# Reading an antibody interface on a sulfur carrier protein

A phenylalanine stands just ahead of the Ala-Gly-Gly tail that ends our target, the molybdopterin synthase sulfur carrier subunit from Bacteroidota. Its ring offers a large nonpolar surface, while the tail offers mostly backbone. How should an antibody Fv meet such a site?

Target sequence: MQIKLKYFGEIAELIGSTEEVIKVDEGYYSNHLCNLLEKKHRGINSINYRIAINQAISNDTVVLNEADEVAFLPSFAGG

Starting Fv: VH: QVQLQQSGPELEKPGASVKISCKASGYTPTDAYYNWVKQSHGKSLEWIGLIFLEASIISYNQKFRGKATLTVDKSSSTAYMDLLSLTSEDSAVYFCARTSESEKIKVYWGSGTPVTVSS VL: DIELTQSPAIMSASPGEKVTMTCSASSSLSSIHWYQQKSGTSPKRWIYDTSNLASGVPGRFSGSGSGNSYSLTISSVEAEDDATYYCQQTEDLPPTFGSGTKVEIK

The two are predicted to dock like this:
Amino acid sequence: MQIKLKYFGEIAELIGSTEEVIKVDEGYYSNHLCNLLEKKHRGINSINYRIAINQAISNDTVVLNEADEVAFLPSFAGG
Amino acid sequence: QVQLQQSGPELEKPGASVKISCKASGYTPTDAYYNWVKQSHGKSLEWIGLIFLEASIISYNQKFRGKATLTVDKSSSTAYMDLLSLTSEDSAVYFCARTSESEKIKVYWGSGTPVTVSS
Amino acid sequence: DIELTQSPAIMSASPGEKVTMTCSASSSLSSIHWYQQKSGTSPKRWIYDTSNLASGVPGRFSGSGSGNSYSLTISSVEAEDDATYYCQQTEDLPPTFGSGTKVEIK
Repeated sequence: MQIKLKYFGEIAELIGSTEEVIKVDEGYYSNHLCNLLEKKHRGINSINYRIAINQAISNDTVVLNEADEVAFLPSFAGG
Repeated sequence: QVQLQQSGPELEKPGASVKISCKASGYTPTDAYYNWVKQSHGKSLEWIGLIFLEASIISYNQKFRGKATLTVDKSSSTAYMDLLSLTSEDSAVYFCARTSESEKIKVYWGSGTPVTVSS
Repeated sequence: DIELTQSPAIMSASPGEKVTMTCSASSSLSSIHWYQQKSGTSPKRWIYDTSNLASGVPGRFSGSGSGNSYSLTISSVEAEDDATYYCQQTEDLPPTFGSGTKVEIK
């Protein structure tokens, strides 16, 4: 299945891109996606970030679906 | 210098709606979040929700789902909050606050918008 | 929701006194923030990430704590410190504020 990724803040700077499309197995979870990116790009695991799935900020690990949009957001620890 | 200019005081009847604005003057970073906070008279602060400016991504406090609607106009750096179906319990001062990863040391606050719902 | 309980609710102090207020969390946290609010004004970030002073905050202020227990200390209060202080967590959604500690300077 295809997942659209969007990158913001420090993550976008580290990766050098604002977006990409990736292919993952059916039934992929959001935490598997985070682990995949942390393996692919050194330094991501030291950045505080949050994810949003289809424009909704996620607190929990969830299953991803075909054509989902996953945004990697800057920390909002300030508020 | 950054200032958040909020729209003026509102006096409304029960059942009405209001739209509150929060406009940033000066530079707005692309990683900006606009937060909305309620303060009832003599009470603590309640977080209503936030909107991420660049992508209009929203998080609501469950308590305010159906009561508050958040929008943003990226071109004017203006955040909006609509309050629906007003009751006397909605009478409060409503603050906007801007946060960002690039400016995490300082949070910019608006001066607040008083909303009074008459009985 | 993570509940933040502040104590005391109200305290009085004379200039030069040391004051300490606490913020207890219902769940373990990595950090909290503190805000100062003077009557009729908006809150201001005062301390972030438990112990870091925000820009322009006097050195007489300090923050400490971990897990479920945090504190804000003013080593020698001044008249301008008359305000309400709120703790906040932003780690779990929704972000929540404490009930506040009102500091009255005589």

Every structure here is modelled, and every effect on binding comes from calculation rather than experiment. HC and LC mark the heavy and light chains, each numbered sequentially. Each candidate is built on the current lead, the best design so far, and compared with it.

## 1. HC CDR2 and LC CDR3

Problem: What happens when we combine HC Leu50 to Arg with LC Asp92 to Glu, Leu93 to Arg and Pro95 to Met?

Solution: Predicted binding is greatly reduced, and no reliable pose emerges. In the lead, both leucines pack against target Phe76, and LC Asp92 hydrogen-bonds to target Asn59. Two arginines may suit this nonpolar patch poorly, especially near target Arg50, but we cannot separate the mutations.

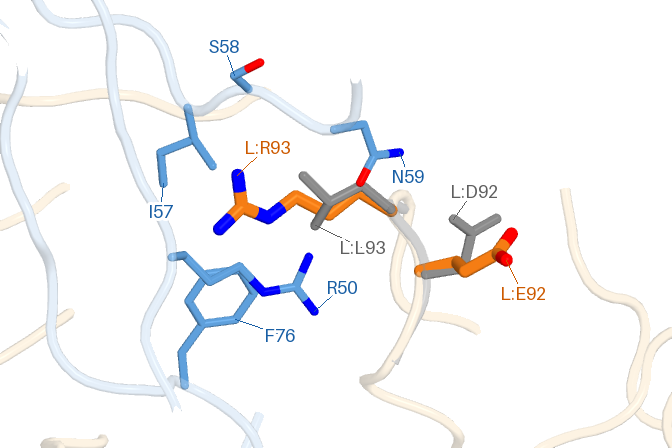
LC Leu93 to Arg and Asp92 to Glu are overlaid on the earlier pose near target Arg50, Asn59 and Phe76, with old side chains gray, new ones orange and target residues blue. The close-ups each come from a single predicted structure, whose polar contacts are dashed; the text follows the consensus of the predictions, so the two can differ.

## 2. Two HC rings and an LC acid

Problem: How does the Fv fare with HC Tyr33 to Trp, HC Phe52 to His and LC Asp92 to Arg?

Solution: This candidate has reduced predicted binding. HC Trp33 keeps the tyrosine's hydrogen bond to the target Pro74 backbone, and LC Arg92 gains a salt bridge with target Asp60. However, HC Phe52 covers target Phe8, Leu73 and Pro74, whereas the smaller, more polar histidine reaches only Leu73. That lost packing may outweigh the gains.

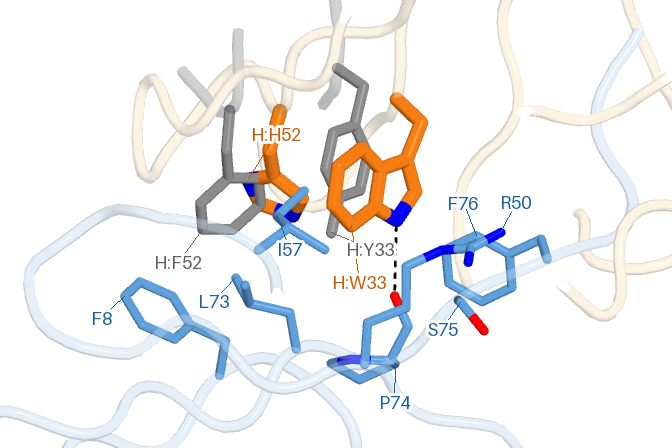
HC Tyr33 to Trp and Phe52 to His appear with target Phe8, Leu73, Pro74 and Phe76.

## 3. HC CDR1 and LC CDR3

Problem: What do you expect from HC Tyr33 to Glu with LC Thr90 to Ile and Leu93 to Thr?

Solution: Predicted binding is sharply reduced, and the model cannot place the Fv with confidence. In the lead, HC Tyr33 and LC Leu93 lie against target Phe76, while LC Thr90 hydrogen-bonds to the target Ala77 backbone. The replacements plausibly remove both nonpolar cover and a useful hydroxyl.

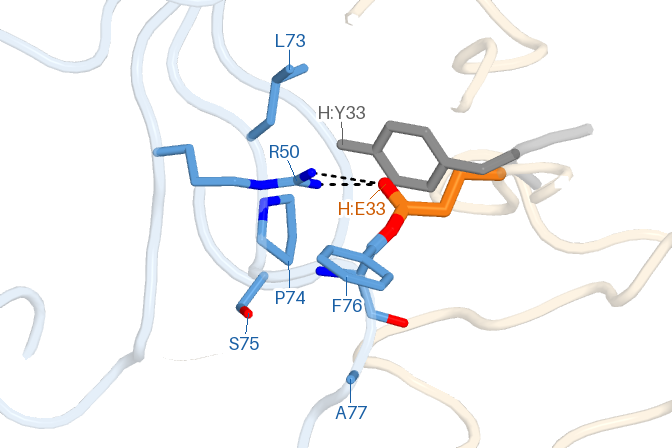
HC Tyr33 to Glu is shown near target Pro74, Phe76 and Ala77.

## 4. HC position 35 and LC positions 90 and 93

Problem: What follows from HC Asn35 to Ser, LC Thr90 to Val and LC Leu93 to Glu?

Solution: Predicted binding is again greatly reduced. LC Glu93 forms a salt bridge with target Arg50 but gives up the leucine's packing on target Phe76. LC Val90 loses the threonine's hydrogen bonds, and it and HC Ser35 only graze the tail. A new charge pair apparently cannot repay those losses.

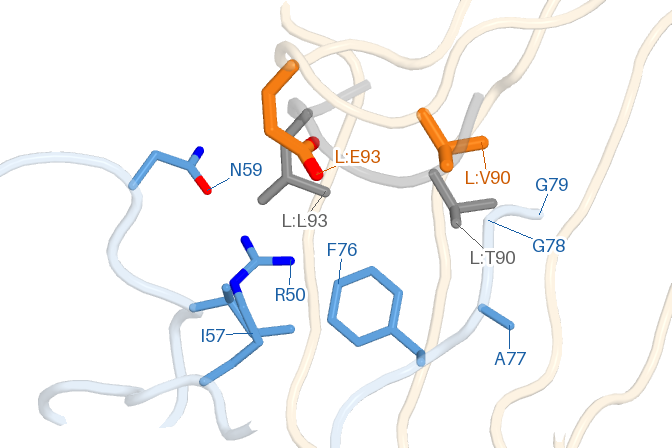
LC Leu93 to Glu and Thr90 to Val are drawn with target Arg50, Asn59, Phe76 and Gly78.

## 5. HC CDR2 and CDR3

Problem: What is the effect of HC Glu54 to Asp, Ala55 to Leu and Glu101 to Asp?

Solution: Together they leave predicted binding reduced. HC positions 54 and 55 still pack on target Phe8, and shortening HC Glu101 leaves its negative charge close to target Glu10. Nearby, HC Ile57 loses target Ala52 and HC Ser59 loses target Ile57, so CDR2 may sit less snugly.

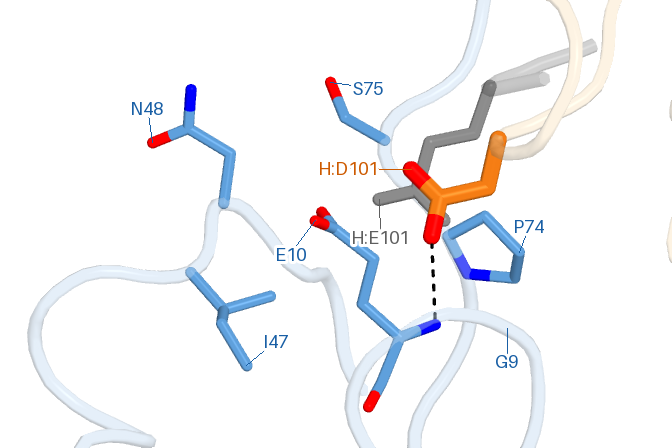
HC Glu101 to Asp appears beside target Gly9, Glu10 and Pro74.

## 6. HC positions 58 and 102 and LC position 95

Problem: How do HC Ile58 to Lys, HC Ser102 to Asn and LC Pro95 to Phe affect the complex?

Solution: Predicted binding is improved, and this candidate becomes the current lead. Where the isoleucine only brushes the target, HC Lys58 forms backbone-to-backbone hydrogen bonds with target Gln55 and Ile57, which do not directly involve its charge. LC Phe95 packs on target Arg50, Ala77 and Gly78, unlike the proline, while HC Asn102 makes no lasting contact. Backbone pairing and added packing may both contribute.

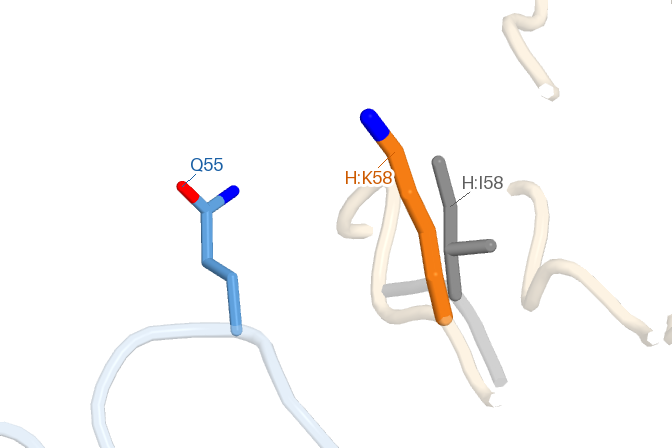
HC Ile58 to Lys is shown with target Gln55.

## 7. Both CDR3 loops

Problem: What do HC Glu103 to Met, HC Ile105 to Asp and LC Leu93 to Phe do to this lead?

Solution: The result is reduced predicted binding. LC Phe93 reaches target Phe76 but loses the leucine's backbone hydrogen bond to target Asn59. Neither HC position engages the target, before or after. Hydrogen bonds from HC Asn35 to target Ala77 and from HC Lys58 to target Gln55 also disappear, perhaps offsetting the new packing.

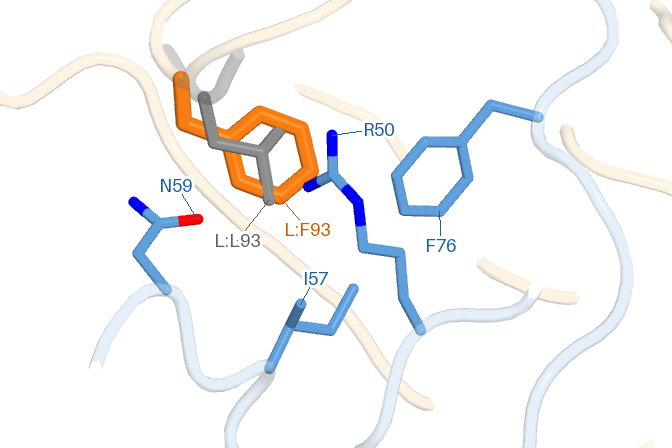
LC Leu93 to Phe is drawn with target Ile57, Asn59 and Phe76.

## 8. HC positions 100 and 103 and LC position 93

Problem: What if HC Ser100 to Thr accompanies HC Glu103 to Met and LC Leu93 to Phe?

Solution: Here too, predicted binding is reduced. LC Phe93 keeps the bond to target Asn59 and adds packing on target Arg50, but misses target Phe76. Neither new HC side chain finds a steady partner. HC Asn35 and Thr99 lose hydrogen bonds to the backbone of target Ala77 and Phe76, respectively, which may loosen the tail.

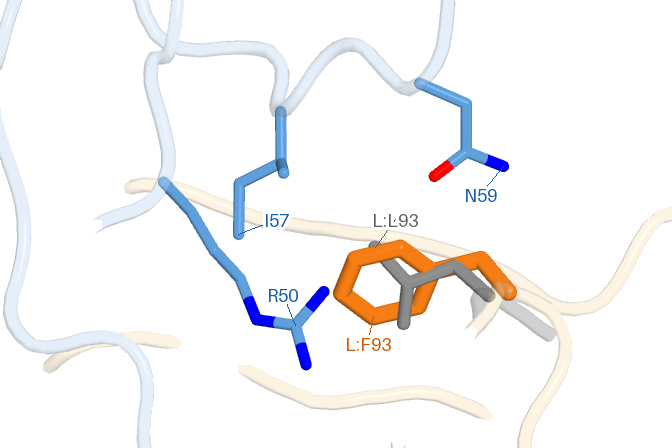
LC Leu93 to Phe appears with target Arg50, Ile57 and Asn59.

## 9. An isoleucine and two threonines

Problem: How does the lead respond to HC Ile57 to Val, HC Thr99 to Lys and LC Thr90 to Asp?

Solution: Predicted binding comes out reduced. HC Val57 retains the isoleucine's partners, target Ala52, Gln55, Ile57 and Leu73. HC Lys99, however, merely skims the tail where threonine hydrogen-bonds to it, and LC Asp90 loses the backbone bond to target Arg50. The threonine replacements are therefore the likelier cause.

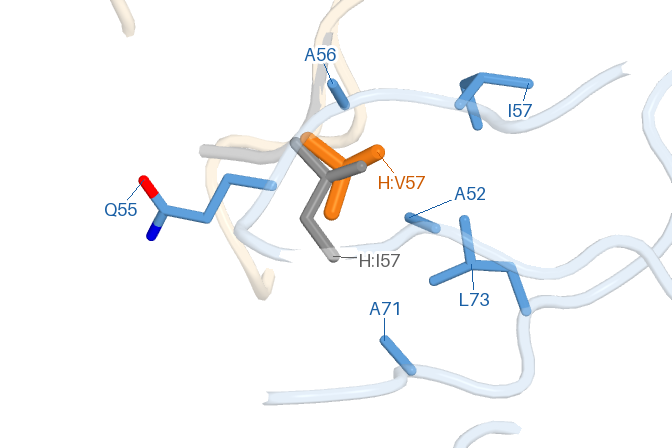
HC Ile57 to Val is shown among target Ala52, Gln55, Ile57 and Leu73.

## 10. Across the HC loops

Problem: What comes of HC Asp31 to Trp, Ser59 to Ile and Thr99 to Met?

Solution: Predicted binding is severely reduced, with no dependable pose. In the lead, HC Asp31 grazes target Phe76, HC Ser59 rests on target Ile57, and HC Thr99 hydrogen-bonds to the backbone of target Phe76 and Ala77. Each replacement is larger and more hydrophobic, so crowding or lost hydrogen bonding could be responsible.

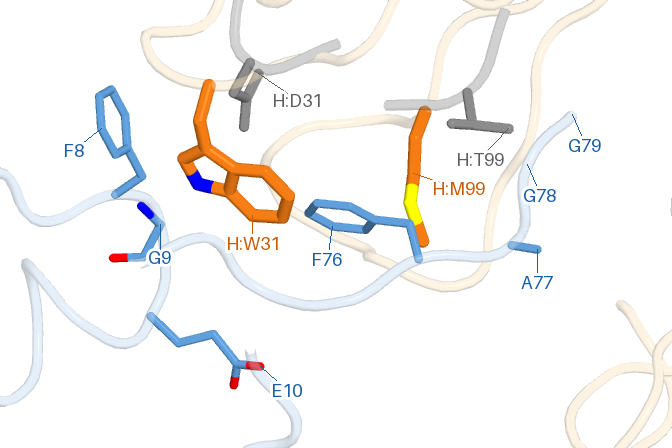
HC Thr99 to Met and Asp31 to Trp appear near target Phe8, Phe76 and Ala77.

## 11. Four nonpolar replacements

Problem: What about HC Leu50 to Phe, Phe52 to Met and Thr99 to Ile, together with LC Thr90 to Ile?

Solution: With these mutations, predicted binding is reduced. HC Phe50 gains packing on target Ile57 and Gly78, but HC Met52 keeps only target Phe8 of the ring's partners. Both isoleucines pack on the tail without the threonines' hydrogen bonds. In this pose, exposed backbone seems to favor polar partners.

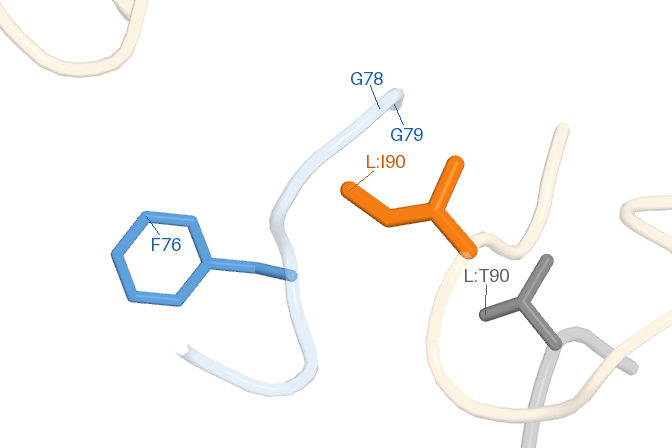
LC Thr90 to Ile is drawn with target Phe76, Gly78 and Gly79.

## 12. HC CDR1 and CDR2

Problem: Where do HC Tyr33 to Arg, Asn35 to Leu and Ile57 to Val take us?

Solution: They give greatly reduced predicted binding and no credible pose. In the lead, HC Tyr33 packs on target Pro74, Phe76 and Ala77, and HC Asn35 hydrogen-bonds to the Ala77 backbone. Since valine preserves the HC position 57 contacts in candidate 9, suspicion falls mainly on the CDR1 pair.

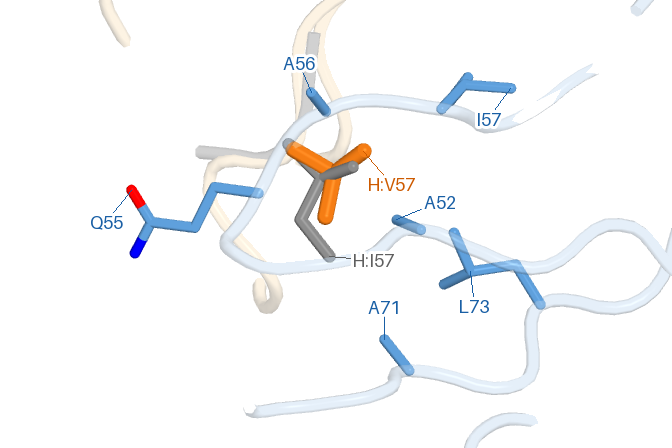
HC Ile57 to Val appears with target Ala52, Gln55, Ile57 and Leu73.

## 13. HC CDR3 with LC CDR2 and CDR3

Problem: What do you predict for HC Ser100 to Thr, LC Ala54 to Met and LC Pro94 to Val?

Solution: Predicted binding is improved, giving us a new lead. The mutated residues' contacts hardly explain why: HC Thr100 grazes target Phe76 as serine does, LC Val94 just reaches target Asn59, and LC Met54 makes no steady contact. Elsewhere, LC Asp92 gains a salt bridge with target Arg50, although HC Asn35 releases target Ala77. Replacing the proline may let LC CDR3 settle differently.

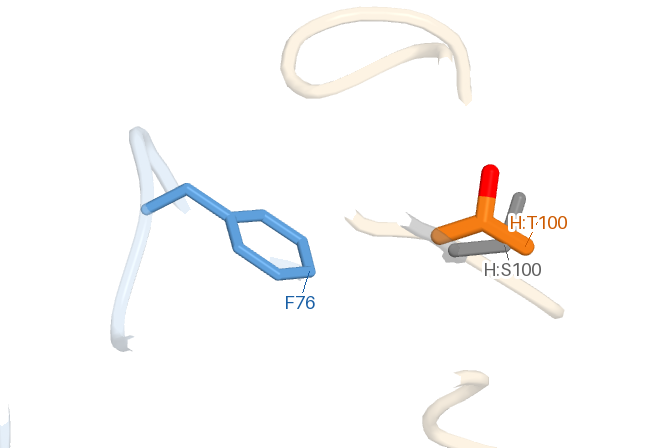
HC Ser100 to Thr is shown beside target Phe76.

## 14. Both CDR3 loops and LC CDR1

Problem: On this lead, what do HC Glu103 to Met and Ile105 to Asp do alongside LC Ser30 to Thr and Leu93 to Phe?

Solution: Predicted binding is improved, and all four mutations carry forward. The pose shifts. LC Phe93 keeps the leucine's partners, target Arg50 and Ile57, and extends across target Leu73 through Phe76. HC Met103 packs on target Phe76 and Ala77, where glutamate has no steady contact. HC Glu101 and Met103 pair with the Ala77 backbone, and HC Asn102 bonds to that of target Gly79. HC Asp105 and LC Thr30 stay clear.

Three of these mutations make up candidate 7, where predicted binding is reduced. Their value seems to depend on the surrounding sequence and the pose it allows.

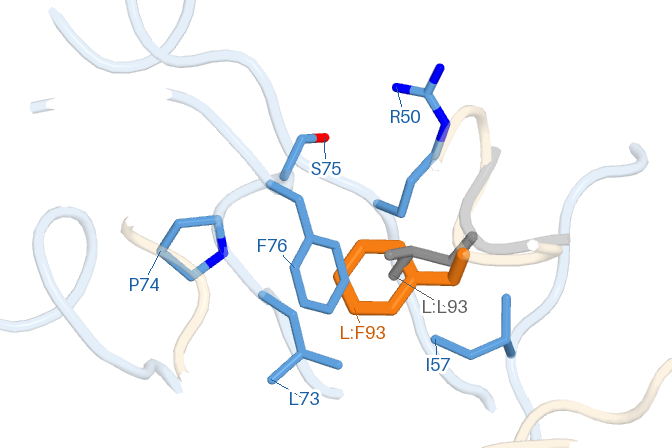
LC Leu93 to Phe is drawn with target Arg50, Ile57, Leu73, Pro74 and Phe76.

## 15. HC CDR2 and LC position 93

Problem: How does the Fv take HC Leu50 to Val, Ser56 to His and Ile57 to Asn, plus LC Phe93 to Trp?

Solution: Predicted binding is heavily reduced, and the pose becomes uncertain. In the lead, HC Leu50 packs on target Phe76, and HC Ile57 covers target Ala52, Ile57 and Leu73. Valine shortens the first and asparagine makes the second polar, while tryptophan may crowd the space LC Phe93 fills. Any of these could matter.

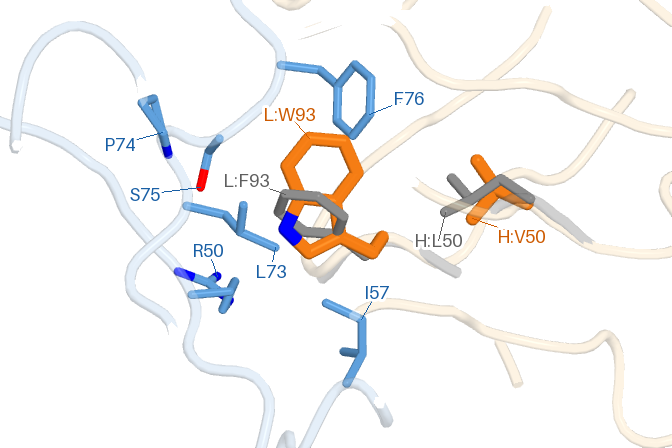
LC Phe93 to Trp and HC Leu50 to Val are overlaid on the earlier pose near target Ile57, Leu73 and Phe76.

## 16. Around the target's tail

Problem: What results from HC Glu101 to Gln and Lys104 to Arg with LC Tyr48 to Ser and Thr90 to Asn?

Solution: Predicted binding is essentially unchanged, so the lead stays. HC Gln101 keeps the backbone bond to target Ala77, which needs no particular side chain. The framework mutation at LC position 48 loses packing on target Gly78, but HC Arg104 now packs there, and LC Asn90 meets target Phe76. Gains and losses may cancel.

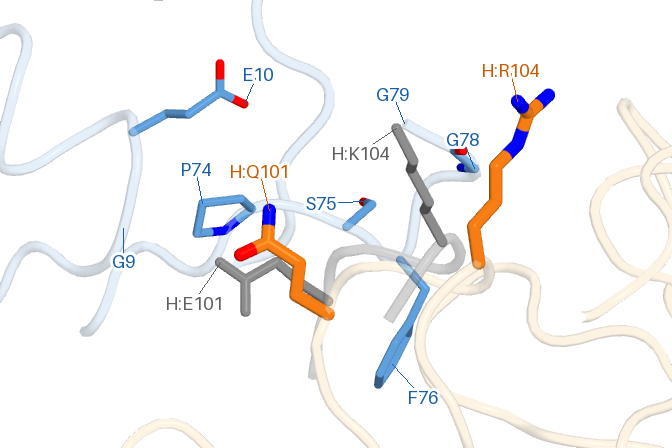
HC Glu101 to Gln and Lys104 to Arg appear with target Pro74, Phe76 and Gly78.

## 17. HC positions 33 and 57 and LC positions 92 and 93

Problem: What happens with HC Tyr33 to Gly and Ile57 to Asn, combined with LC Asp92 to Gly and Phe93 to Lys?

Solution: Predicted binding is drastically reduced, and no trustworthy pose remains. The mutations remove two rings that pack on target Phe76, the isoleucine covering target Leu73, and the acid paired with target Arg50. Their combined loss probably dismantles the interface.

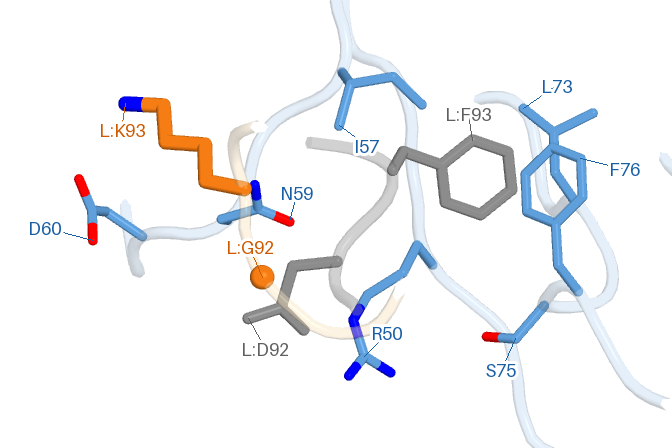
LC Phe93 to Lys and Asp92 to Gly are overlaid on the earlier pose near target Arg50, Asn59 and Phe76.

## The resulting design

Candidate 14 is the best overall, carrying the mutations of candidates 6, 13 and 14. Its interface is confidently modelled, and its predicted binding is greatly improved over the start.

Final Fv: VH: QVQLQQSGPELEKPGASVKISCKASGYTPTDAYYNWVKQSHGKSLEWIGLIFLEASIKSYNQKFRGKATLTVDKSSSTAYMDLLSLTSEDSAVYFCARTTENMKDKVYWGSGTPVTVSS VL: DIELTQSPAIMSASPGEKVTMTCSASSSLTSIHWYQQKSGTSPKRWIYDTSNLMSGVPGRFSGSGSGNSYSLTISSVEAEDDATYYCQQTEDFVFTFGSGTKVEIK

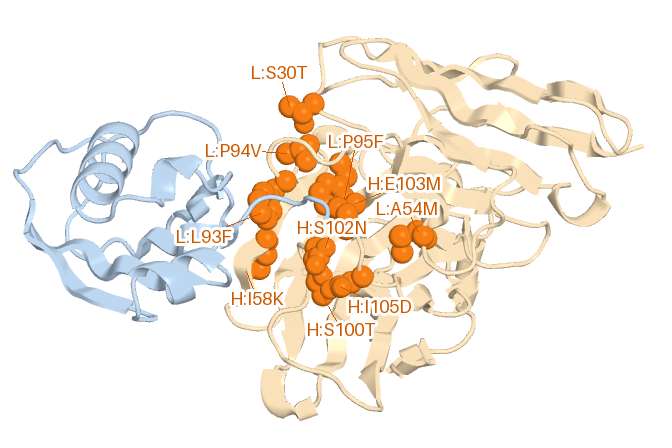
The final complex shows the target in pale blue and the Fv in pale orange, with side chains that differ from the start as orange spheres.

## What does this target want?

The predictions favor nonpolar cover around target Phe76, supplied by HC Tyr33, Leu50 and Met103 and LC Phe93 and Phe95. On the neighboring strands, they favor an aromatic ring at HC position 52 against target Phe8 and Leu73, and a branched hydrophobic residue at HC position 57 against target Ala52, Ile57 and Leu73.

Around that core, they favor backbone hydrogen bonds: HC Ala55 and Lys58 with target Gln55 and Ile57, and HC positions 101 to 103 and LC Asp49 with the tail. An acid at LC position 92 complements target Arg50.

The predictions disfavor combinations that put charge at HC positions 33 or 50 or LC position 93, make HC position 57 polar, or trade hydrogen bonds to the tail for hydrophobic bulk. Because the mutations come in groups, these preferences are inferences, and a side chain's value can change with the pose.